The target is DNA primase from Alphaproteobacteria, possibly a single domain of it: MTSSAGGRRIAFARIAAEARLYADVLVPRWLPDGSRAGDEWISLNPTRADGRRGSFKVNLATGRWSDFATGDAGGDLVSLAAYLFGLTQSAAALRIAEMLGRDPYE

The starting nanobody, numbered sequentially along the chain, is: DVQLVESGGGLVQPGGSLRLSCAASGFTFSDYAMSWFRQAPGKEREFIGAISVTGGYTYYADSEKGRFTISRDNSKNTLYLQMNSLRPEDTAVYYCAAERFFLGLYGRIADYWGQGTLVTVSS

In silico complex, binder last:
Amino acid sequence: MTSSAGGRRIAFARIAAEARLYADVLVPRWLPDGSRAGDEWISLNPTRADGRRGSFKVNLATGRWSDFATGDAGGDLVSLAAYLFGLTQSAAALRIAEMLGRDPYE
Amino acid sequence: DVQLVESGGGLVQPGGSLRLSCAASGFTFSDYAMSWFRQAPGKEREFIGAISVTGGYTYYADSEKGRFTISRDNSKNTLYLQMNSLRPEDTAVYYCAAERFFLGLYGRIADYWGQGTLVTVSS
């Protein structure tokens, strides 16, 4: 089950695809201490106290992200927001849809 | 030109209430999350809270929960801050700010800022 919103199904794939169109604006705002290297945003991992620049990467074209130090990873900006901000996947999707001015449901 | 113009500030007694307004022009107000900040003399600017583009989500600094309420009216391009149970330590210049793509964690980054309105809480 990919939805958690009161019997209505959250459009996770559509929200992730729509967020990806803004990755080169969203990702720098979510990870302001990072820098761009080609199609990647390279940053420290702000969810851990001892993170260092270069261990956390987000591909700006695909939204895929990883932390090479911990093995944490995800496939889209919805999972990235959930990870960075301590949200469930459902909560992250709903907030991203609101941020973009889009209906979050299928 | 983008403008954010705060109003409604002034002198108020402790325990009183005040409603601030922020009138927006020069941009599509309904595309922007809006936030309130304040700066007391000699202190850094402090985040008070923010409201999402439709008003579906509001975010408050932990220190301000329960006394302040943020709302918006997209038909009037206006942001509001209702402040209740005011204390002398609430004395500050209050600023509104607009931020596109706000997600609720980094309400400290704004695309546009107002000039501020002074609130003085004093006997």
């Amino acid at each position: 089950m990919t939805s958690s919103a009161g019997g209505r199904r959250i459009a996770f794939a559509r929200i992730a695809a729509e967020a990806r169109l803004y990755a080169d604006v969203l990702v720098p705002r979510w990870l302001p201490d990072g820098s761009r290297a080609g199609d990647e945003w390279i940053s420290l991992n702000p969810t851990r106290a001892d993170g260092r620049r270069g261990s956390f990467k987000v591909n700006l074209a695909t939204g895929r992200w990883s932390d090479f130090a911990t093995g944490d990873a995800g496939g889209d900006l919805v999972s990235l927001a959930a990870y960075l901000f301590g949200l469930t996947q459902s909560a992250a999707a709903l907030r991203i849809a609101e941020m973009l001015g889009r209906d979050p449901y299928e | 030109d983008v403008q954010l113009v705060e109003s409604g500030g002034g002198l108020v007694q402790p325990g009183g209430s005040l409603r601030l307004s922020c009138a927006a022009s020069g941009f599509t107000f309904s595309d922007y999350a809006m936030s309130w900040f304040r700066q007391a003399p000699g202190k850094e600017r402090e985040f008070i809270g923010a409201i999402s583009v439709t008003g579906g989500y509001t975010y408050y600094a932990d220190s301000e929960k329960g006394r302040f309420t943020i709302s918006r009216d997209n038909s009037k391009n206006t942001l509001y801050l209702q402040m209740n149970s005011l204390r002398p330590e609430d004395t500050a210049v209050y600023y509104c700010a607009a931020e596109r793509f706000f997600l609720g964690l980094y309400g400290r980054i704004a695309d546009y800022w107002g000039q501020g309105t002074l609130v003085t809480v004093s006997s």

All structures and effects described here come from comparing computer predictions, not from measurements.

Trial 1 changes Glu99 to Trp and Phe101 to Lys in the binder's CDR3, and the variant ranks lower than the start. Glu99 only grazes target Arg29, but Phe101 nestles among target Tyr22, Val25, Leu26, Arg29 and Leu100. The variant has no reliable binding pose. A charge in that mostly nonpolar patch is a plausible cause, though the two substitutions cannot be separated.

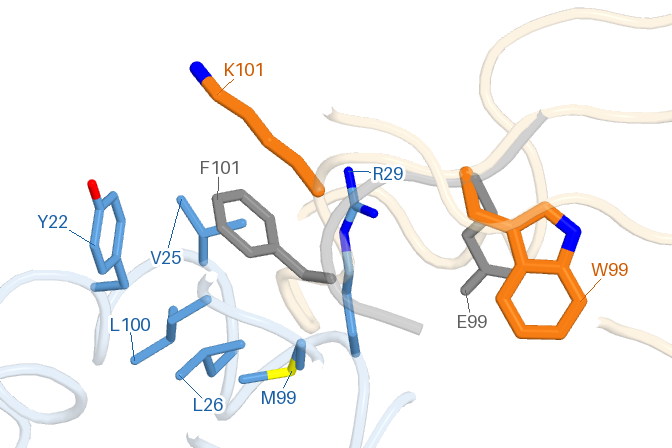
Phe101 to Lys and Glu99 to Trp are overlaid on the earlier pose near target Tyr22, Leu26 and Arg29, with old side chains gray, new ones orange and target residues blue. Throughout, dashed lines are the polar contacts of just the one model drawn; the text counts only contacts that most of the models share.

Trial 2, Tyr106 to Met in CDR3, is predicted to diminish binding. The tyrosine lies against target Phe85, whereas the methionine variant cannot be placed with confidence. A flexible chain may be a poor replacement for the ring in this setting. The start remains the working design.

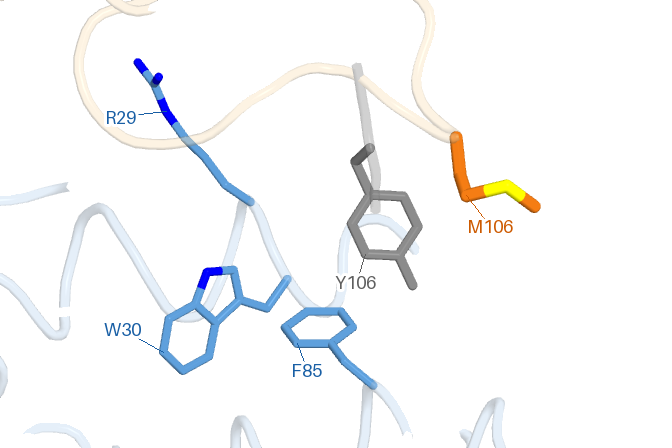
Tyr106 to Met is overlaid on the earlier pose beside target Arg29, Trp30 and Phe85.

Trial 3 pairs Gly56 to Thr in CDR2 with Ile109 to Tyr in CDR3, and it ranks higher. Binder position 56 just brushes target Glu98 before and after. Ile109 has a marginal contact with target Arg29, and the tyrosine finds no consistent partner. These contacts do not explain the gain, and neither substitution can take the credit alone. Both enter the working design.

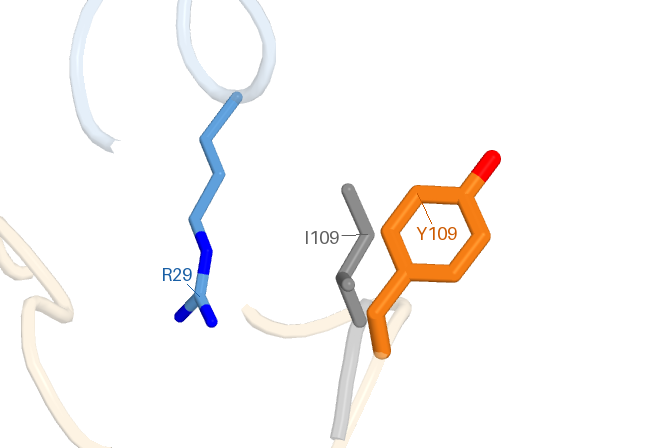
Ile109 to Tyr is shown with target Arg29.

In trial 4, Arg100 to Trp in CDR3 is strongly disfavored by the calculation. Binder Arg100 makes a backbone hydrogen bond to target Arg29, and with tryptophan no dependable pose emerges. Tryptophan has the same backbone groups, so the effect may be indirect, perhaps through the shape of the loop.

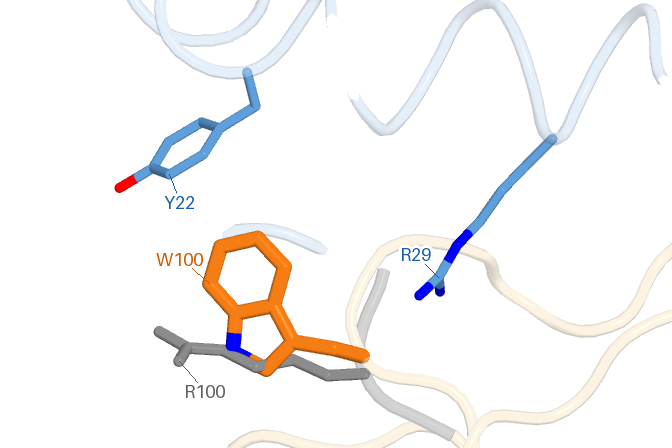
Arg100 to Trp is shown with target Tyr22 and Arg29.

Trial 5 changes Tyr57 to Val and Tyr59 to Asp in CDR2, giving what is expected to be a much weaker binder. Tyr57 rests against target Arg95 and Glu98, while Tyr59 only just reaches Arg95. The variant's placement is uncertain. Valine probably cannot cover those long side chains as a ring does, and aspartate adds negative charge to a loop facing a glutamate. Either could be responsible.

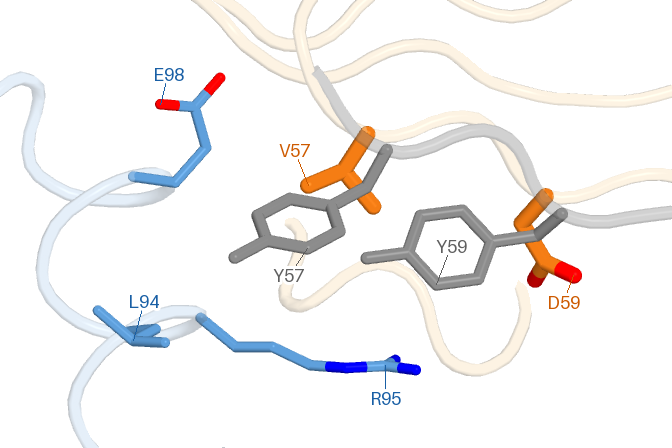
Tyr57 to Val and Tyr59 to Asp are shown with target Leu94, Arg95 and Glu98.

Trial 6, Arg100 to Tyr, ranks far lower than the working design. As with tryptophan, there is no trustworthy pose in which to look for the backbone hydrogen bond to target Arg29. The two results suggest that CDR3 depends on arginine's charge or flexibility here, or has trouble accommodating a ring.

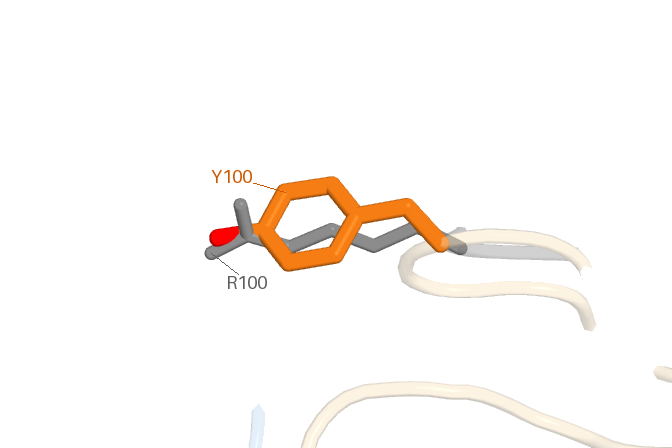
Arg100 to Tyr is overlaid on the earlier pose, with no target residue near enough to draw.

Trial 7 changes Tyr106 to Ile, and predicted binding stays about the same. In the current working design, this tyrosine only skims target Arg29 and Pro32. Isoleucine settles against target Phe85, while binder Leu105 loses its contact with that ring, so one nonpolar contact seems to replace another. Tyrosine is evidently not essential here, although the comparison with methionine is imperfect because the working design has since changed. Tyr106 is kept.

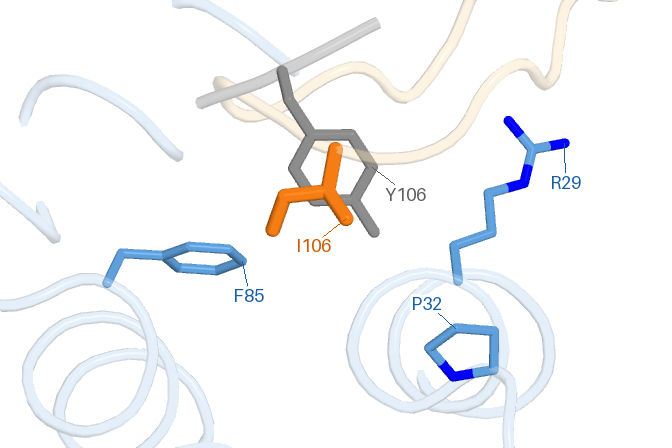
Tyr106 to Ile is shown with target Arg29, Pro32 and Phe85.

With Phe101 to Met in trial 8, the nanobody is predicted to bind far more weakly. The phenylalanine sits against target Tyr22, Val25, Leu26 and Leu100, and its replacement leaves the complex poorly defined. Methionine is also hydrophobic, which suggests that this helical patch needs the ring's shape as well as a nonpolar surface.

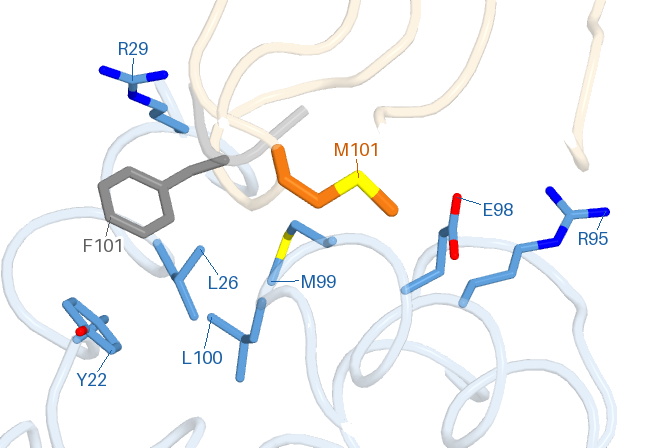
Phe101 to Met is overlaid on the earlier pose among target residues including Tyr22, Leu26, Arg29 and Leu100.

Trial 9, Ser52 to Lys in CDR2, ranks much lower. The serine sits close against target Glu98 and hydrogen bonds to it. Lysine might seem a natural partner for glutamate, but the variant has no convincing pose. A likely reading is that the space fits a small hydroxyl and little more.

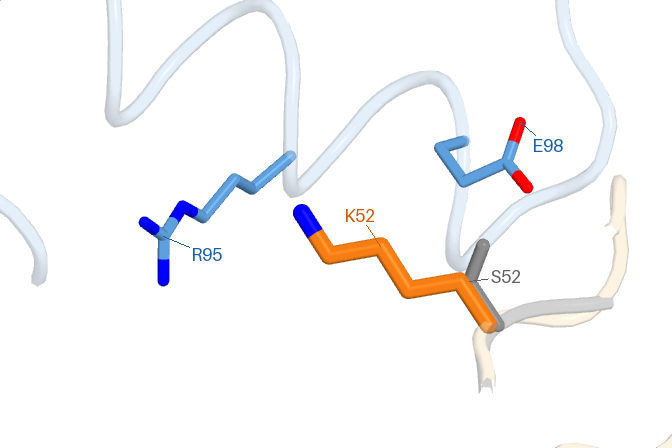
Ser52 to Lys is overlaid on the earlier pose beside target Arg95 and Glu98.

Trial 10 combines Leu103 to Trp and Asp111 to Tyr in CDR3, and the pair is predicted to diminish binding sharply. Leu103 tucks between target Trp30, Phe85, Arg95, Ile96 and Met99, and Asp111 forms a salt bridge with target Arg29. The variant cannot be positioned reliably. Tryptophan may overfill the pocket and tyrosine removes the bridging charge, but their separate costs are unknown.

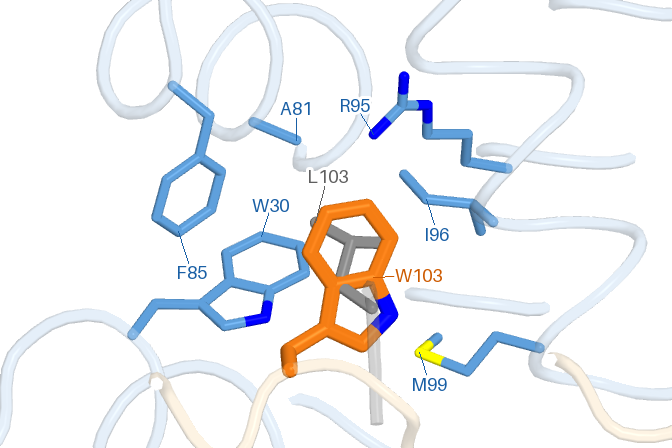
Leu103 to Trp is overlaid on the earlier pose among target Trp30, Ala81, Phe85, Arg95, Ile96 and Met99.

Trial 11, Leu105 to Pro in CDR3, is predicted to boost binding. Proline leans on target Phe85 just as leucine does. Elsewhere, binder Tyr59 gains a hydrogen bond to target Arg95, while Ser52 loses its close packing with target Glu98 but keeps its hydrogen bond. Proline restricts the backbone and may steady the loop in a suitable shape. It joins the working design.

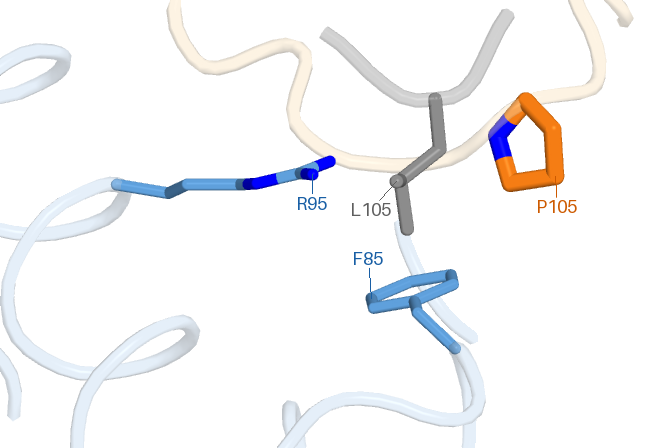
Leu105 to Pro is shown with target Phe85 and Arg95.

In trial 12, Val53 to Asp in CDR2 is heavily disfavored by the calculation. Valine lies against target Glu98, and the aspartate variant yields no credible pose. Repulsion between neighboring carboxylates is the simplest inference.

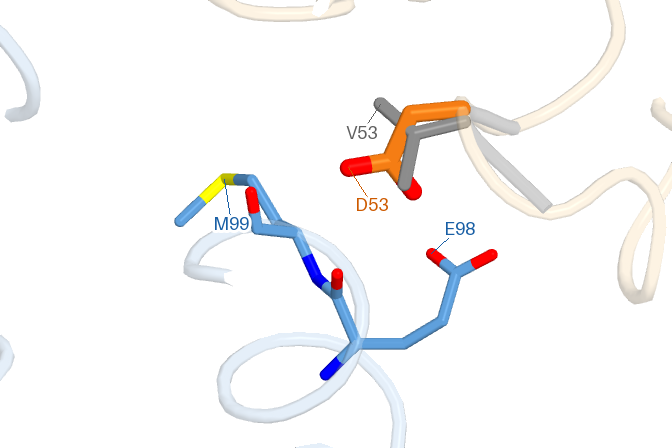
Val53 to Asp is overlaid on the earlier pose next to target Glu98 and Met99.

Trial 13 changes Thr54 to Gln and Gly55 to Asp in CDR2, and the result ranks lower. Glutamine keeps the packing and backbone hydrogen bond with target Glu98 but lacks threonine's side-chain hydrogen bond. Binder position 55 stays at the fringe of Glu98, now with a like charge. Either change could account for the drop, which comes despite a new salt bridge between binder Arg108 and target Asp33.

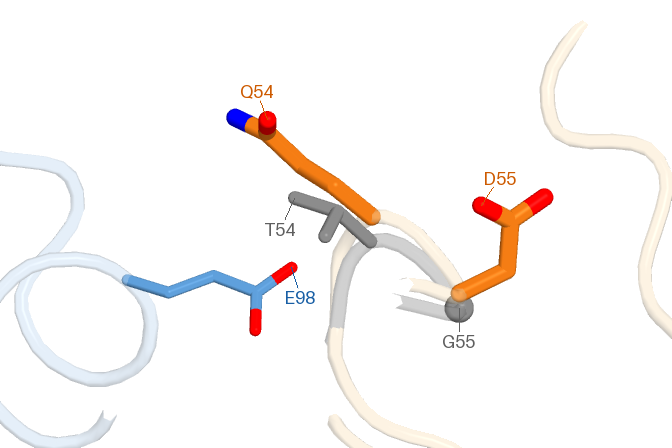
Thr54 to Gln and Gly55 to Asp are shown with target Glu98.

Trial 14, Phe101 to Leu, is expected to give a far weaker binder. In the working design, the ring contacts target Tyr22, Val25, Leu26, Arg29 and Leu100, while with leucine the binding mode is uncertain. Together with the methionine result, this points to a need for a broad, flat aromatic side chain.

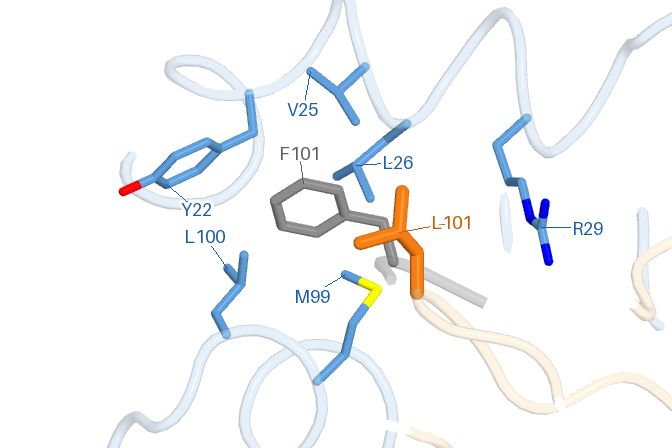
Phe101 to Leu is shown with target Tyr22, Val25, Leu26, Arg29, Met99 and Leu100.

Trial 15 changes Tyr57 to Arg in CDR2 and ranks far lower. Tyrosine spans target Arg95 and Glu98, and the arginine variant has no well-supported pose. Arginine could pair with the glutamate in principle, but it gives up the ring surface and may be repelled by Arg95.

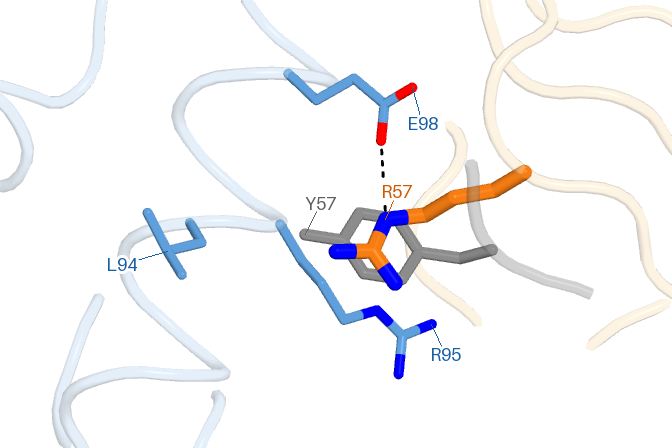
Tyr57 to Arg is shown with target Leu94, Arg95 and Glu98.

With Val53 to Arg in trial 16, the nanobody is predicted to bind more tightly. Where valine only rests against target Glu98, arginine also hydrogen bonds to that residue's backbone and reaches target Met99. Binder Arg108 gains a salt bridge with target Asp33, and binder Arg100 loses its backbone hydrogen bond to target Arg29. Given the aspartate result, a long, positive hydrogen bond donor appears to suit this acidic helix end. Arg53 is carried forward.

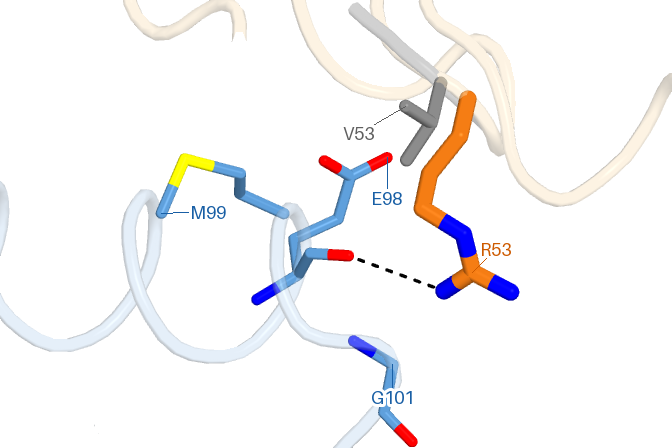
Val53 to Arg is shown with target Glu98, Met99 and Gly101.

Trial 17 pairs Ser52 to Tyr in CDR2 with Gly104 to Asn in CDR3, and the calculation strongly disfavors it. Tyrosine presses against target Arg95 and Glu98 without serine's hydrogen bond, and asparagine makes fuller contact with target Phe85 than glycine does. The binder shifts, and its Arg108 loses the salt bridge to target Asp33. Crowding at binder position 52 would agree with the lysine result, but replacing glycine may also strain CDR3.

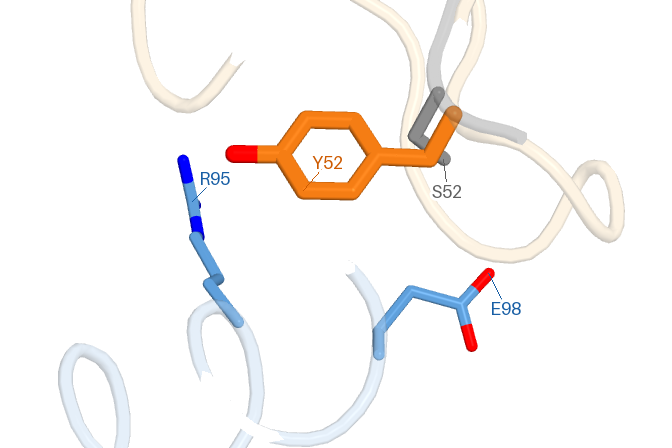
Ser52 to Tyr is shown with target Arg95 and Glu98.

The best design overall is the one from trial 16, carrying Val53 to Arg, Gly56 to Thr, Leu105 to Pro and Ile109 to Tyr. It ranks far higher than the start, and its interface is predicted with moderate confidence.

Its sequence is: DVQLVESGGGLVQPGGSLRLSCAASGFTFSDYAMSWFRQAPGKEREFIGAISRTGTYTYYADSEKGRFTISRDNSKNTLYLQMNSLRPEDTAVYYCAAERFFLGPYGRYADYWGQGTLVTVSS

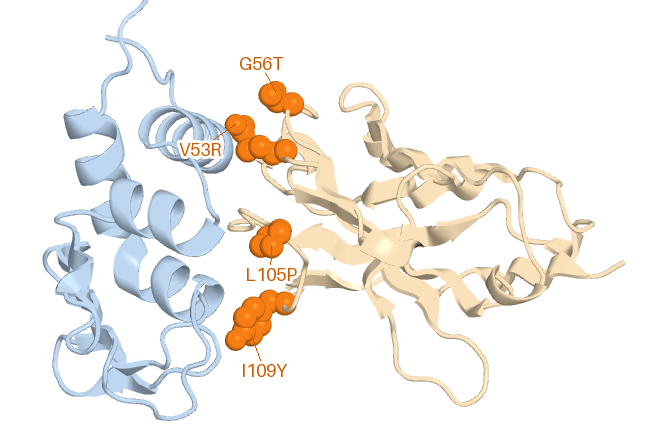
The whole final complex is shown with the target pale blue, the binder pale orange and the side chains that differ from the start as orange spheres.

Against this target, the predictions favor two hydrophobic anchors in CDR3. Binder Phe101 covers the patch around target Tyr22, Val25, Leu26 and Leu100, where neither methionine nor leucine can stand in for it. Binder Leu103 fills the pocket by target Trp30, Phe85 and Ile96, though it is never varied alone. Nearby, proline is preferred to leucine at binder position 105, and position 106 accepts tyrosine or isoleucine.

In CDR2, the predictions favor surrounding target Glu98 with hydrogen bond donors: small hydroxyls at binder positions 52 and 54, and arginine at 53. Binder Tyr57 and Tyr59 engage target Arg95. The final model also pairs charges, with binder Glu99 and Asp111 bridging to target Arg29, and binder Arg108 to target Asp33, while binder Tyr109 now lies against Arg29.

On the binder, the predictions argue against bulky residues at position 52, acidic ones facing target Glu98, aromatic rings at 100, and giving up the ring at 57 or 101.